# Reading a minibinder interface on acyl-homoserine-lactone synthase

The binder covers an exposed sheet edge on acyl-homoserine-lactone synthase, along with the helices and loops beside it. This 76-residue minibinder pairs its first strand with that edge and rests its first and third helices nearby.

Target sequence: MAPIQSHQLRHQAFVDRLRYAVPSHDGLEWDQYDTPRASYIVVEHDGRCAAVCRLVPTTAPYMLEELFPQLLPYAPPKSADIWEATRIAVDAALPAPARDAALRALIVGVQRFGLENGIRHFLGLMPVAIFKRTLVRNGVTVRILDAAAQPIDGIATAAGEILVDPATVERLAPSMAVAA

Starting binder: MKEKGWRIRFFSLDSEEEEVDLDLLEFLIIFFEREYPNNPVYQEIKRKYEQARTPEELKETLKEAKYLFVRFMMGQ

Predicted structure:
């Protein structure tokens, strides 16, 4: 058997089960967070997905609200100007300069989405060190809610408020996102 | 956004557009063919893509491709 990472095998089995559970229909309604109300950002290079994330409005059910409310030091918001950014990933197989460029492009995409949709900030969920290395290092203003941080799978994890700011787009837009 | 072969794409499962985004569909097919060529759900989508004759058939194929992409890339 060709090597298949366990998450890929688990995803395939899940997809197959869902196909059987929703006969003759497209299955769009059965993923709690992957609904018509979610938006997805994909950074592409040469037909490859270099970076990706999911954006969910807080007026719909979202991950921090339902699975990790303890990471918020306040009641989970339900407001049109606050969205959740989840499933942030950059292709680990890329060389470091390309990973850095893909991350900056993803940030620009999320920031532009925020500006176009009247979003004040995104709520994110990630290890505290990752907020700093990825977002803060690239000049994104993040209020890390570390007073409520907790270990998840042994890793200190926090929610963060990721500010939407036109200055961030201006700094990171195409003239600054070029891989070396 | 485009910079030296980099592109930022936005999509949702809720399509309000009258025209099928064929560029996105082609990206998704290329992505699956490269990353998961033997996946049986993808192979069904590929067959539908190759056999589609109407905009409605392409729209349904695109919806299925988006859904599969989301499931594989996002976890759930």
């Amino acid at each position: 058997m060709a090597p298949i990472q366990s998450h890929q095998l688990r995803h395939q089995a899940f997809v197959d089960r869902l196909r059987y559970a929703v006969p003759s229909h497209d299955g769009l309604e059965w993923d709690q967070y992957d609904t018509p109300r979610a938006s997805y950002i994909v950074v592409e290079h040469d037909g490859r997905c270099a970076a990706v994330c999911r954006l969910v409005p807080t007026t719909a059910p979202y991950m921090l609200e339902e699975l990790f409310p303890q990471l918020l030091p306040y009641a989970p918001p339900k407001s049109a100007d606050i969205w959740e950014a989840t499933r942030i990933a950059v292709d680990a197989a890329l060389p470091a300069p390309a990973r850095d460029a893909a991350l900056r492009a993803l940030i620009v995409g999320v920031q532009r989405f925020g500006l176009e949709n009247g979003i004040r900030h995104f709520l994110g969920l990630m290890p505290v060190a990752i907020f700093k290395r990825t977002l803060v290092r690239n000049g994104v203003t993040v209020r890390i809610l570390d007073a409520a941080a907790q270990p998840i799978d042994g890793i200190a994890t926090a929610a963060g408020e990721i500010l939407v700011d036109p200055a961030t787009v201006e700094r990171l837009a195409p003239s600054m996102a070029v891989a070396a | 956004m485009k910079e030296k072969g980099w592109r930022i794409r936005f999509f949702s499962l809720d399509s309000e557009e009258e025209e099928v985004d064929l560029d996105l569909l082609e990206f998704l097919i290329i992505f699956f063919e490269r990353e998961y060529p033997n996946n049986p759900v993808y192979q069904e989508i590929k067959r539908k893509y190759e056999q589609a004759r109407t905009p409605e058939e392409l729209k349904e194929t695109l919806k299925e491709a988006k859904y599969l992409f989301v499931r594989f890339m996002m976890g759930q």

All structures and binding outcomes here are computed, and none has been checked by experiment. Each design is compared with the parent sequence, meaning the best one so far.

## 1. Phe27Gly

Q: How would Phe27Gly change the binder's engagement with the target?

A: It greatly weakens predicted engagement. Phe27, in the first helix, lies against target Val42, Glu44, Gly47 and Cys49. With glycine, the binder cannot be placed reliably, plausibly because the ring is gone and the helix is less stable.

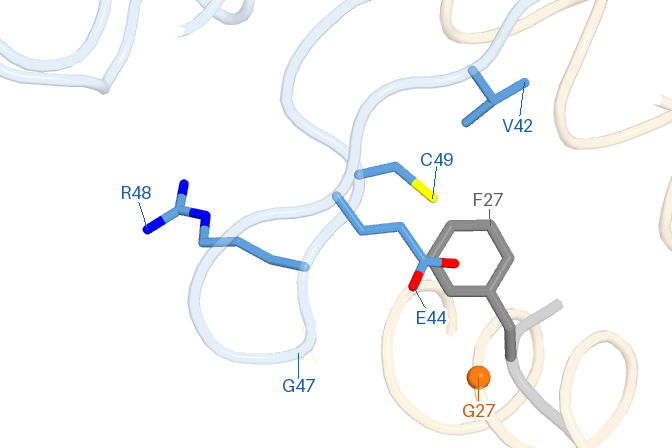
Phe27Gly, with the old side chain gray, the new residue orange, and target Val42, Glu44, Gly47, Arg48 and Cys49 blue. Dashes in these pictures mark polar contacts in a single prediction; the text counts only contacts that most of the models share.

## 2. Glu3Arg

Q: Is Glu3Arg worth pursuing for binding?

A: Not on this parent sequence, where predicted binding is about the same. The binder's loop residue Glu3 only grazes target Ala177. Arginine forms a salt bridge with target Glu44 and a backbone hydrogen bond with Gly47, but the pose shifts without a net benefit.

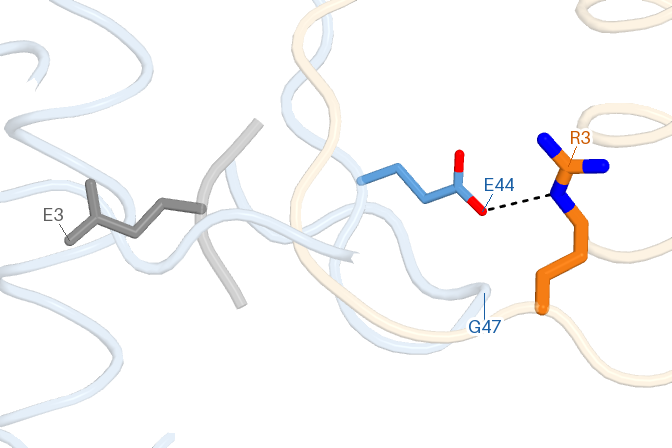
Glu3Arg beside target Glu44 and Gly47, with the old binder overlaid on the new pose.

## 3. Arg9Tyr

Q: How is binding affected by Arg9Tyr?

A: Positively, in the prediction. This first-strand position keeps its backbone bond to target Val42 and trades a salt bridge with Glu44 for a hydrogen bond and packing there. A ring with a polar tip may cover the sheet edge better. The edit is carried forward.

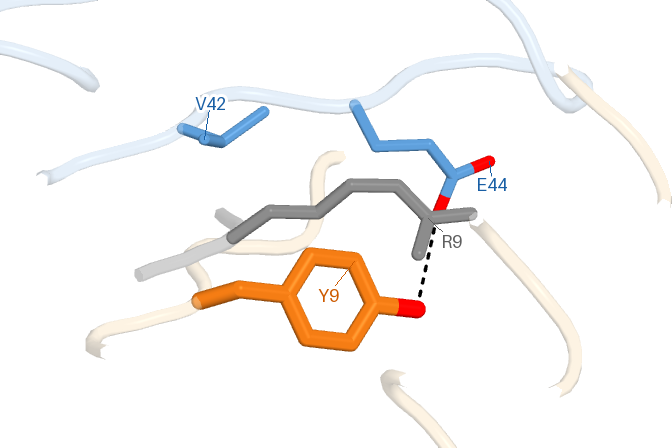
Arg9Tyr with target Val42 and Glu44.

## 4. Phe11Thr

Q: How does Phe11Thr change affinity for the target?

A: It lowers predicted affinity. Both residues hold the binder strand's backbone bond to target Tyr40, but only phenylalanine also packs against it. Binder Leu13 gains contact with target Thr35, apparently too little to replace the ring.

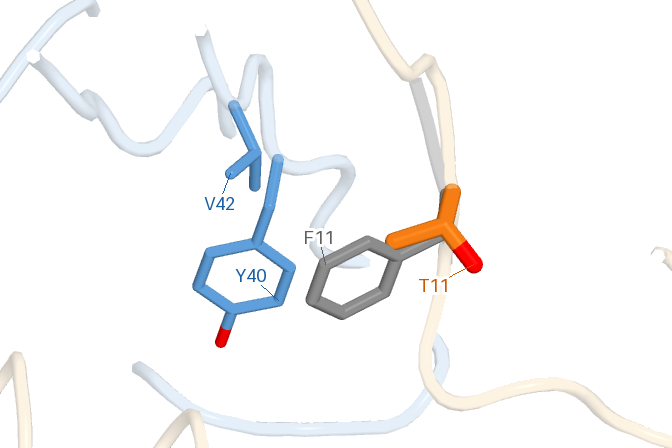
Phe11Thr with target Tyr40 and Val42.

## 5. Leu13Tyr

Q: How would Leu13Tyr alter engagement?

A: It leaves modelled engagement about the same. The pose shifts, and this binder loop residue moves from target Tyr40 to Trp30, Thr35 and Pro36, seemingly an even trade.

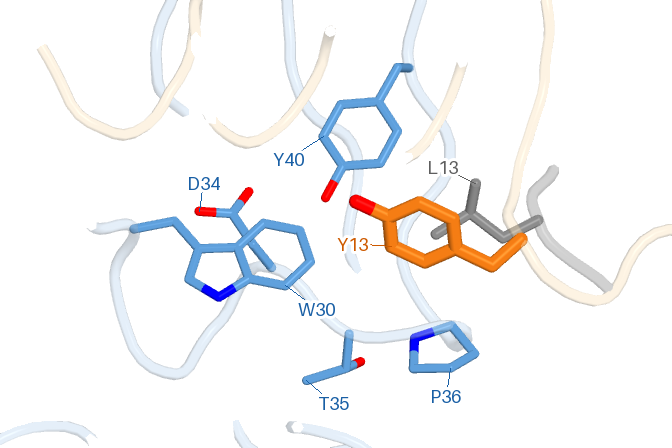
Leu13Tyr among target Trp30, Thr35, Pro36 and Tyr40.

## 6. Gln76Asn

Q: Is Gln76Asn worth pursuing?

A: Not for binding, which is predicted to stay level. The binder's last residue goes from brushing target His7, Ala21 and Glu29 to a backbone hydrogen bond with Glu29. A bond at a mobile chain end may be worth little.

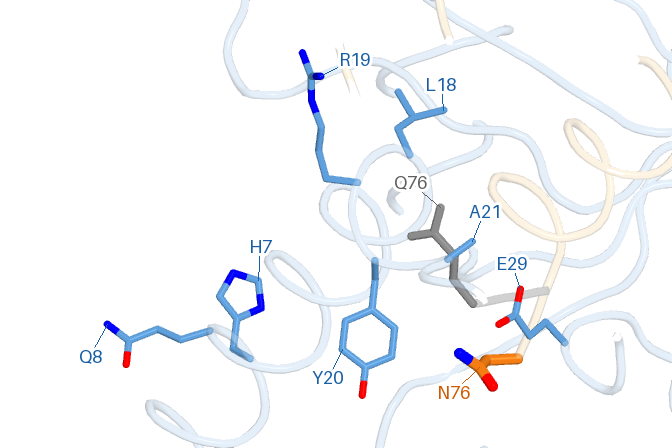
Gln76Asn near target His7, Ala21 and Glu29.

## 7. Glu3His

Q: How is binding affected by Glu3His?

A: Hardly at all, as computed. Glutamate skims target Ser175 and Met176, while histidine skims Ala177. Neither gives this binder loop a firm contact.

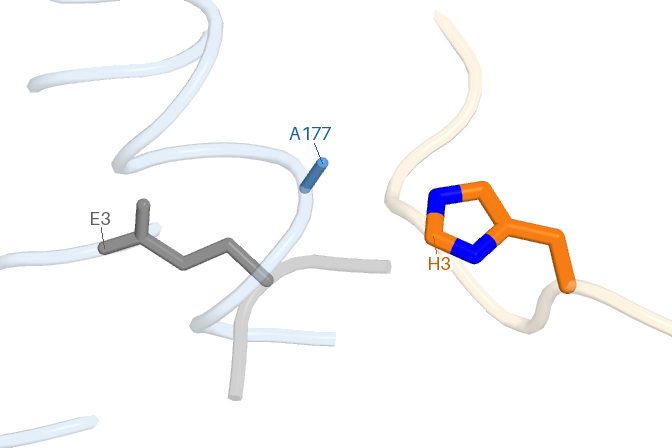
Glu3His near target Ala177, with the old binder overlaid on the new pose.

## 8. Phe69Tyr

Q: What does Phe69Tyr do to affinity?

A: It is expected to lower it. Phe69, in the third helix, touches target Val42 and Cys49, whereas tyrosine keeps only Val42 in a shifted pose. The added hydroxyl probably suits this nonpolar patch poorly.

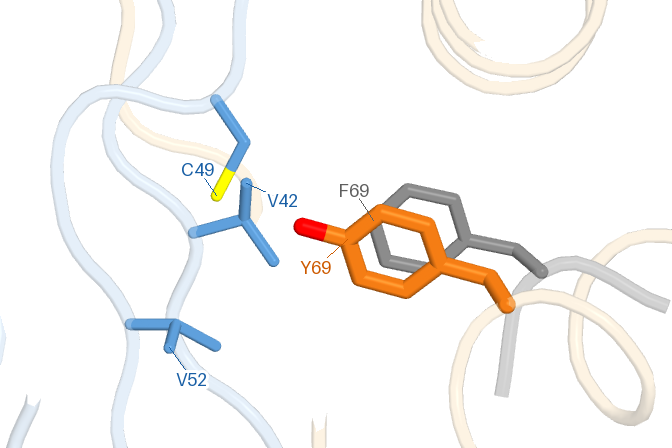
Phe69Tyr with target Val42, Cys49 and Val52.

## 9. Trp6Asn

Q: How would Trp6Asn change engagement?

A: Predicted engagement stays similar. On the first strand, Trp6 spans target Val43, His45, Ala50, Ala101, Ala102 and Met176. Asparagine keeps Val43 and hydrogen-bonds to the Met176 backbone, while the pose shifts and binder Val70 leaves target Trp30. The contacts do not explain why losing so much packing is tolerated.

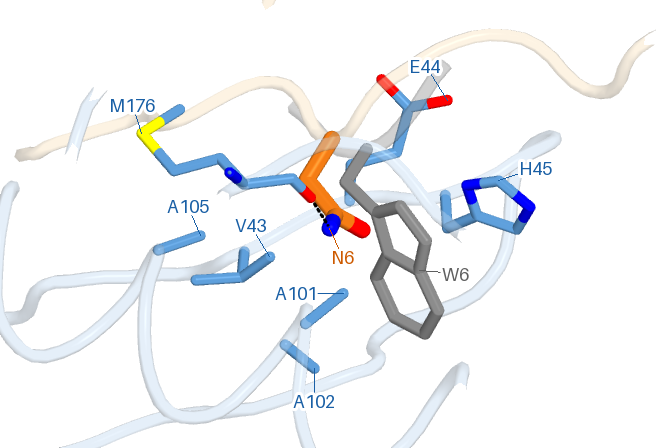
Trp6Asn among target Val43, His45, Ala101, Ala102 and Met176.

## 10. Arg34Leu

Q: Does Arg34Leu merit pursuing?

A: Not for binding, as the prediction scarcely moves. Arg34, in the first helix, hydrogen-bonds to the backbone of target Asp46 and Gly47 but lies against the like-charged Arg48. Leucine rests on Gly47 and Arg48, while binder Phe27 loses target Cys49. Relief from repulsion may offset the lost contacts.

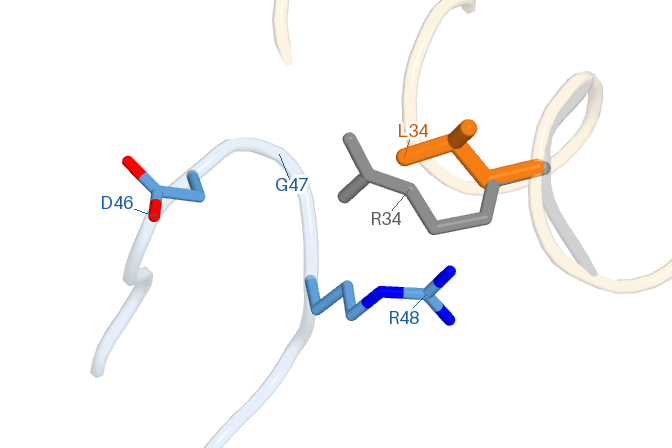
Arg34Leu beside target Asp46, Gly47 and Arg48, with the old binder overlaid on the new pose.

## 11. Val70Tyr

Q: How does binding respond to Val70Tyr?

A: Very negatively, in the model. Val70, in the third helix, fits against target Trp30, Asp34 and Tyr40. Tyrosine loses Trp30 and the pose shifts, parting binder Arg71, Met73 and Met74 from target Trp30, Cys49 and Tyr40, respectively. The larger ring probably pries the helix away.

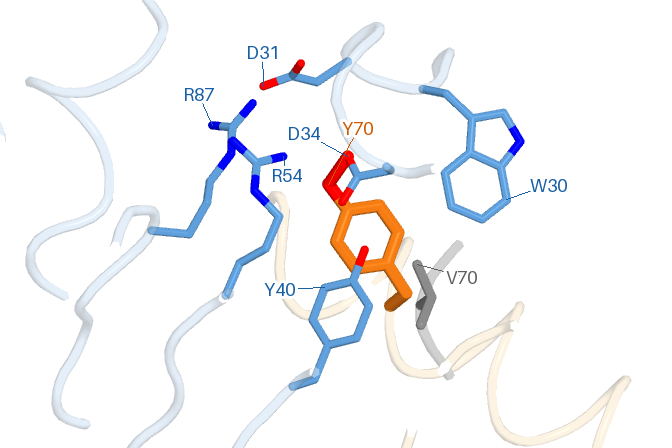
Val70Tyr among target Trp30, Asp34 and Tyr40.

## 12. Glu3Arg

Q: How does Glu3Arg change affinity now that the parent sequence carries Tyr9?

A: It raises predicted affinity. Faint contacts with target Ser175 and Met176 give way to the Glu44 salt bridge and Gly47 backbone bond seen in design 2. Binder Gly5 and Gln76 gain hydrogen bonds to target Asp46 and His11, respectively. Meanwhile, binder Trp6 loses target Ala50, binder Arg34 its bond to target Asp46, and binder Glu35 its salt bridge with target Arg48.

Only position 9 differs from design 2, so perhaps Arg9 competes with Arg3 for target Glu44 there. The edit is carried forward.

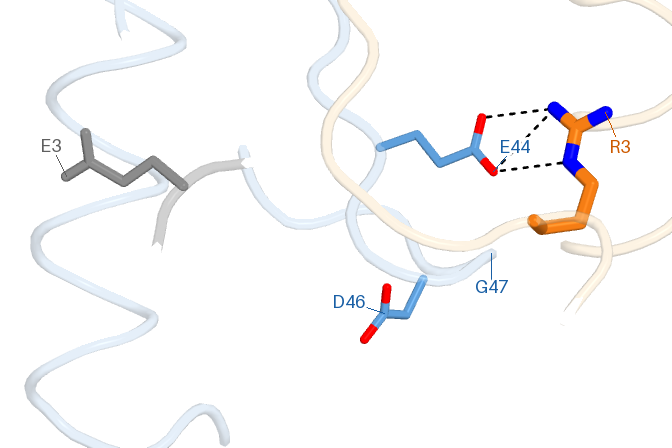
Glu3Arg beside target Glu44, Asp46 and Gly47, with the old binder overlaid on the new pose.

## 13. Phe27Tyr

Q: How would Phe27Tyr affect engagement?

A: It weakens modelled engagement. Phenylalanine covers target Val42, Glu44, Gly47, Arg48 and Cys49. Tyrosine packs only against Glu44 and hydrogen-bonds to the Cys49 backbone. Elsewhere, binder Arg34 and Met73 regain contacts while Arg3 and Trp6 lose some. Together with the glycine result, this suggests that broad packing is what counts here.

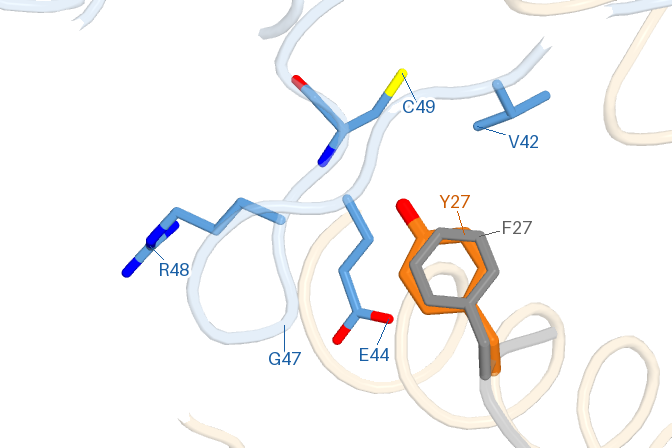
Phe27Tyr with target Val42, Glu44, Gly47, Arg48 and Cys49.

## 14. Glu35Trp

Q: Is Glu35Trp worth following up?

A: Not for binding, which is computed to be similar. In this parent sequence, the first-helix glutamate has no lasting target contact, and tryptophan finds none either. Binder Gln76 loses its bond to target His11 at no evident cost.

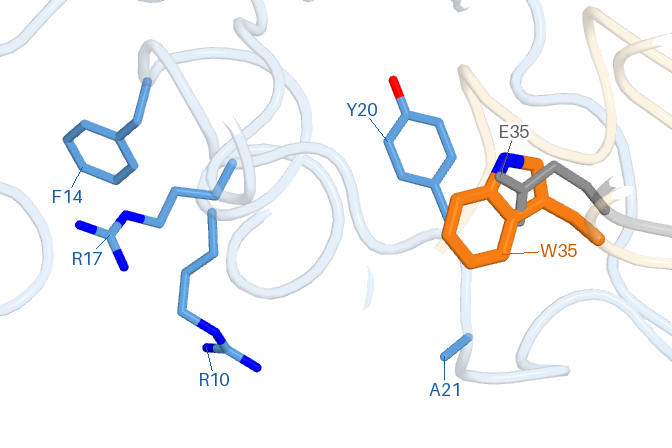
Glu35Trp with target Arg10, Phe14, Arg17, Tyr20 and Ala21.

## 15. Phe10Ala

Q: How is binding affected by Phe10Ala?

A: Positively, by prediction. On the first strand, Phe10 presses against target Ile41, Gly109 and Phe113, whereas alanine only brushes Tyr40, Ile41 and Phe113. The contacts do not explain the gain, though the ring may be crowding the target's helix. The edit is carried forward.

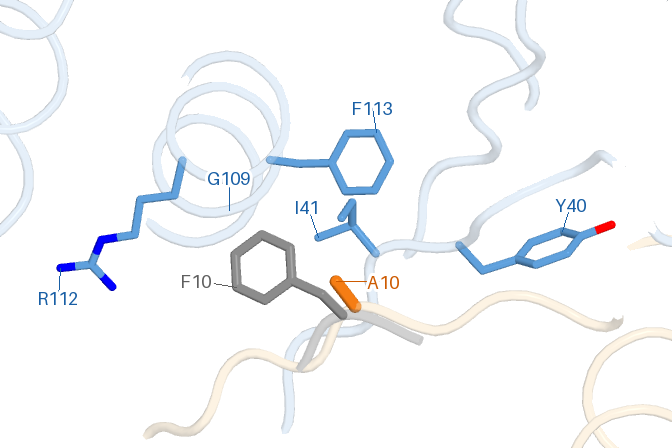
Phe10Ala among target Tyr40, Ile41, Gly109, Arg112 and Phe113.

## 16. Ile30Tyr

Q: How does Ile30Tyr change affinity?

A: Expected affinity is about unchanged. This first-helix position goes from grazing target Gly47 to resting on it, but binder Arg34 loses its hydrogen bond to that same glycine. The effects may cancel.

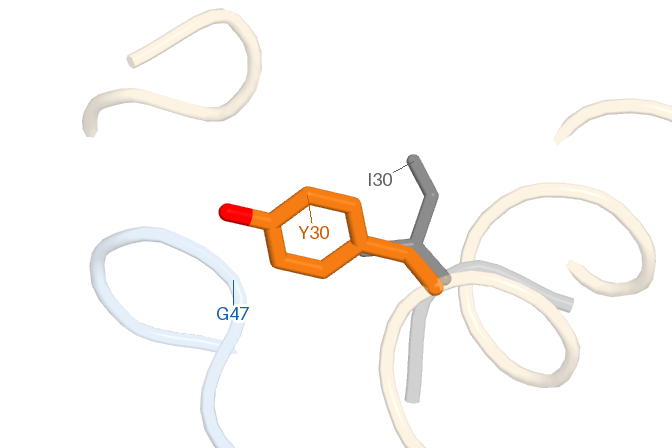
Ile30Tyr beside target Gly47.

## 17. Gly75Ser

Q: What would Gly75Ser do to engagement?

A: It leaves predicted engagement much as it is. At the end of the third helix, glycine lightly touches target Glu29, Trp30 and Arg87, and serine makes similarly faint contact with Leu28 and Arg87.

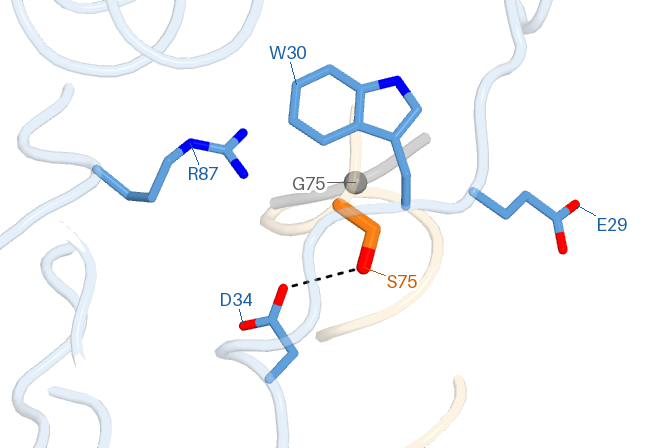
Gly75Ser near target Glu29, Trp30, Asp34 and Arg87.

## 18. Gln76Asn

Q: Is Gln76Asn worth pursuing on the current parent sequence?

A: Not for binding, where the prediction again stays level. The binder's tail merely swaps glancing contact with target His25 and Glu29 for the same with Trp30.

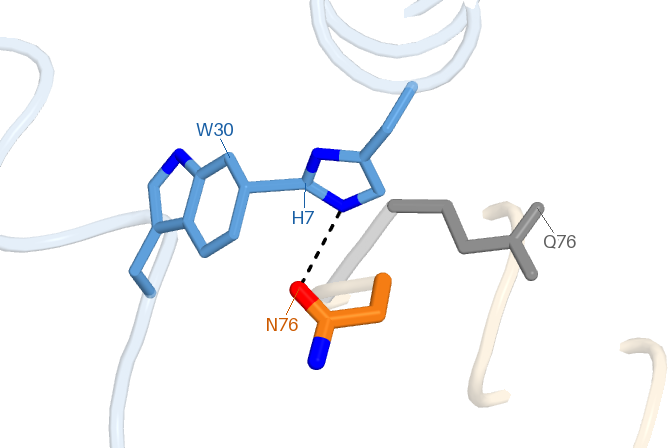
Gln76Asn near target His7 and Trp30, with the old binder overlaid on the new pose.

## What the target wants from a binder

The best overall is design 15, Glu3Arg/Arg9Tyr/Phe10Ala. It has a confidently modelled interface and is predicted to bind far better than the start.

Final binder: MKRKGWRIYAFSLDSEEEEVDLDLLEFLIIFFEREYPNNPVYQEIKRKYEQARTPEELKETLKEAKYLFVRFMMGQ

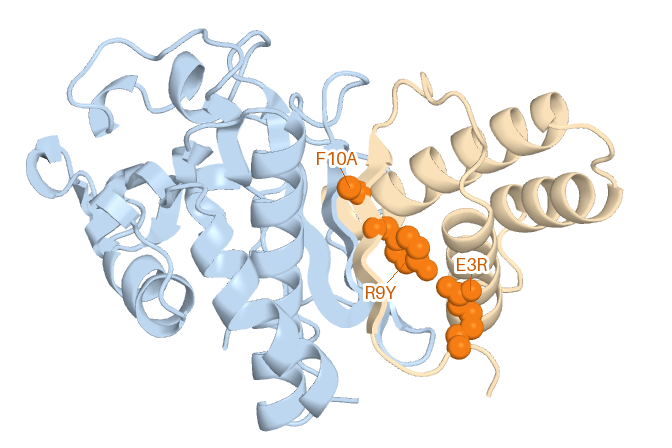
The whole final complex, with the target pale blue, the binder pale orange, and the Glu3Arg/Arg9Tyr/Phe10Ala side chains as orange spheres.

The predictions favor a binder strand whose positions 7, 9 and 11 pair with the backbone of target Glu44, Val42 and Tyr40. Along it, they prefer tyrosine at 9, a small side chain at 10 and an aromatic ring at 11. With Tyr9 present, they also reward arginine at binder position 3, which reaches target Glu44.

On the binder's helices, they favor phenylalanine at 27 and 69 against target Val42, and compact valine at 70 beside target Asp34 and Tyr40. They argue against tyrosine at any of these, especially 70, and strongly against glycine at 27. The edits tried at binder positions 6, 13, 30, 34, 35, 75 and 76 make little predicted difference, so an extra contact is not in itself a reason to keep an edit.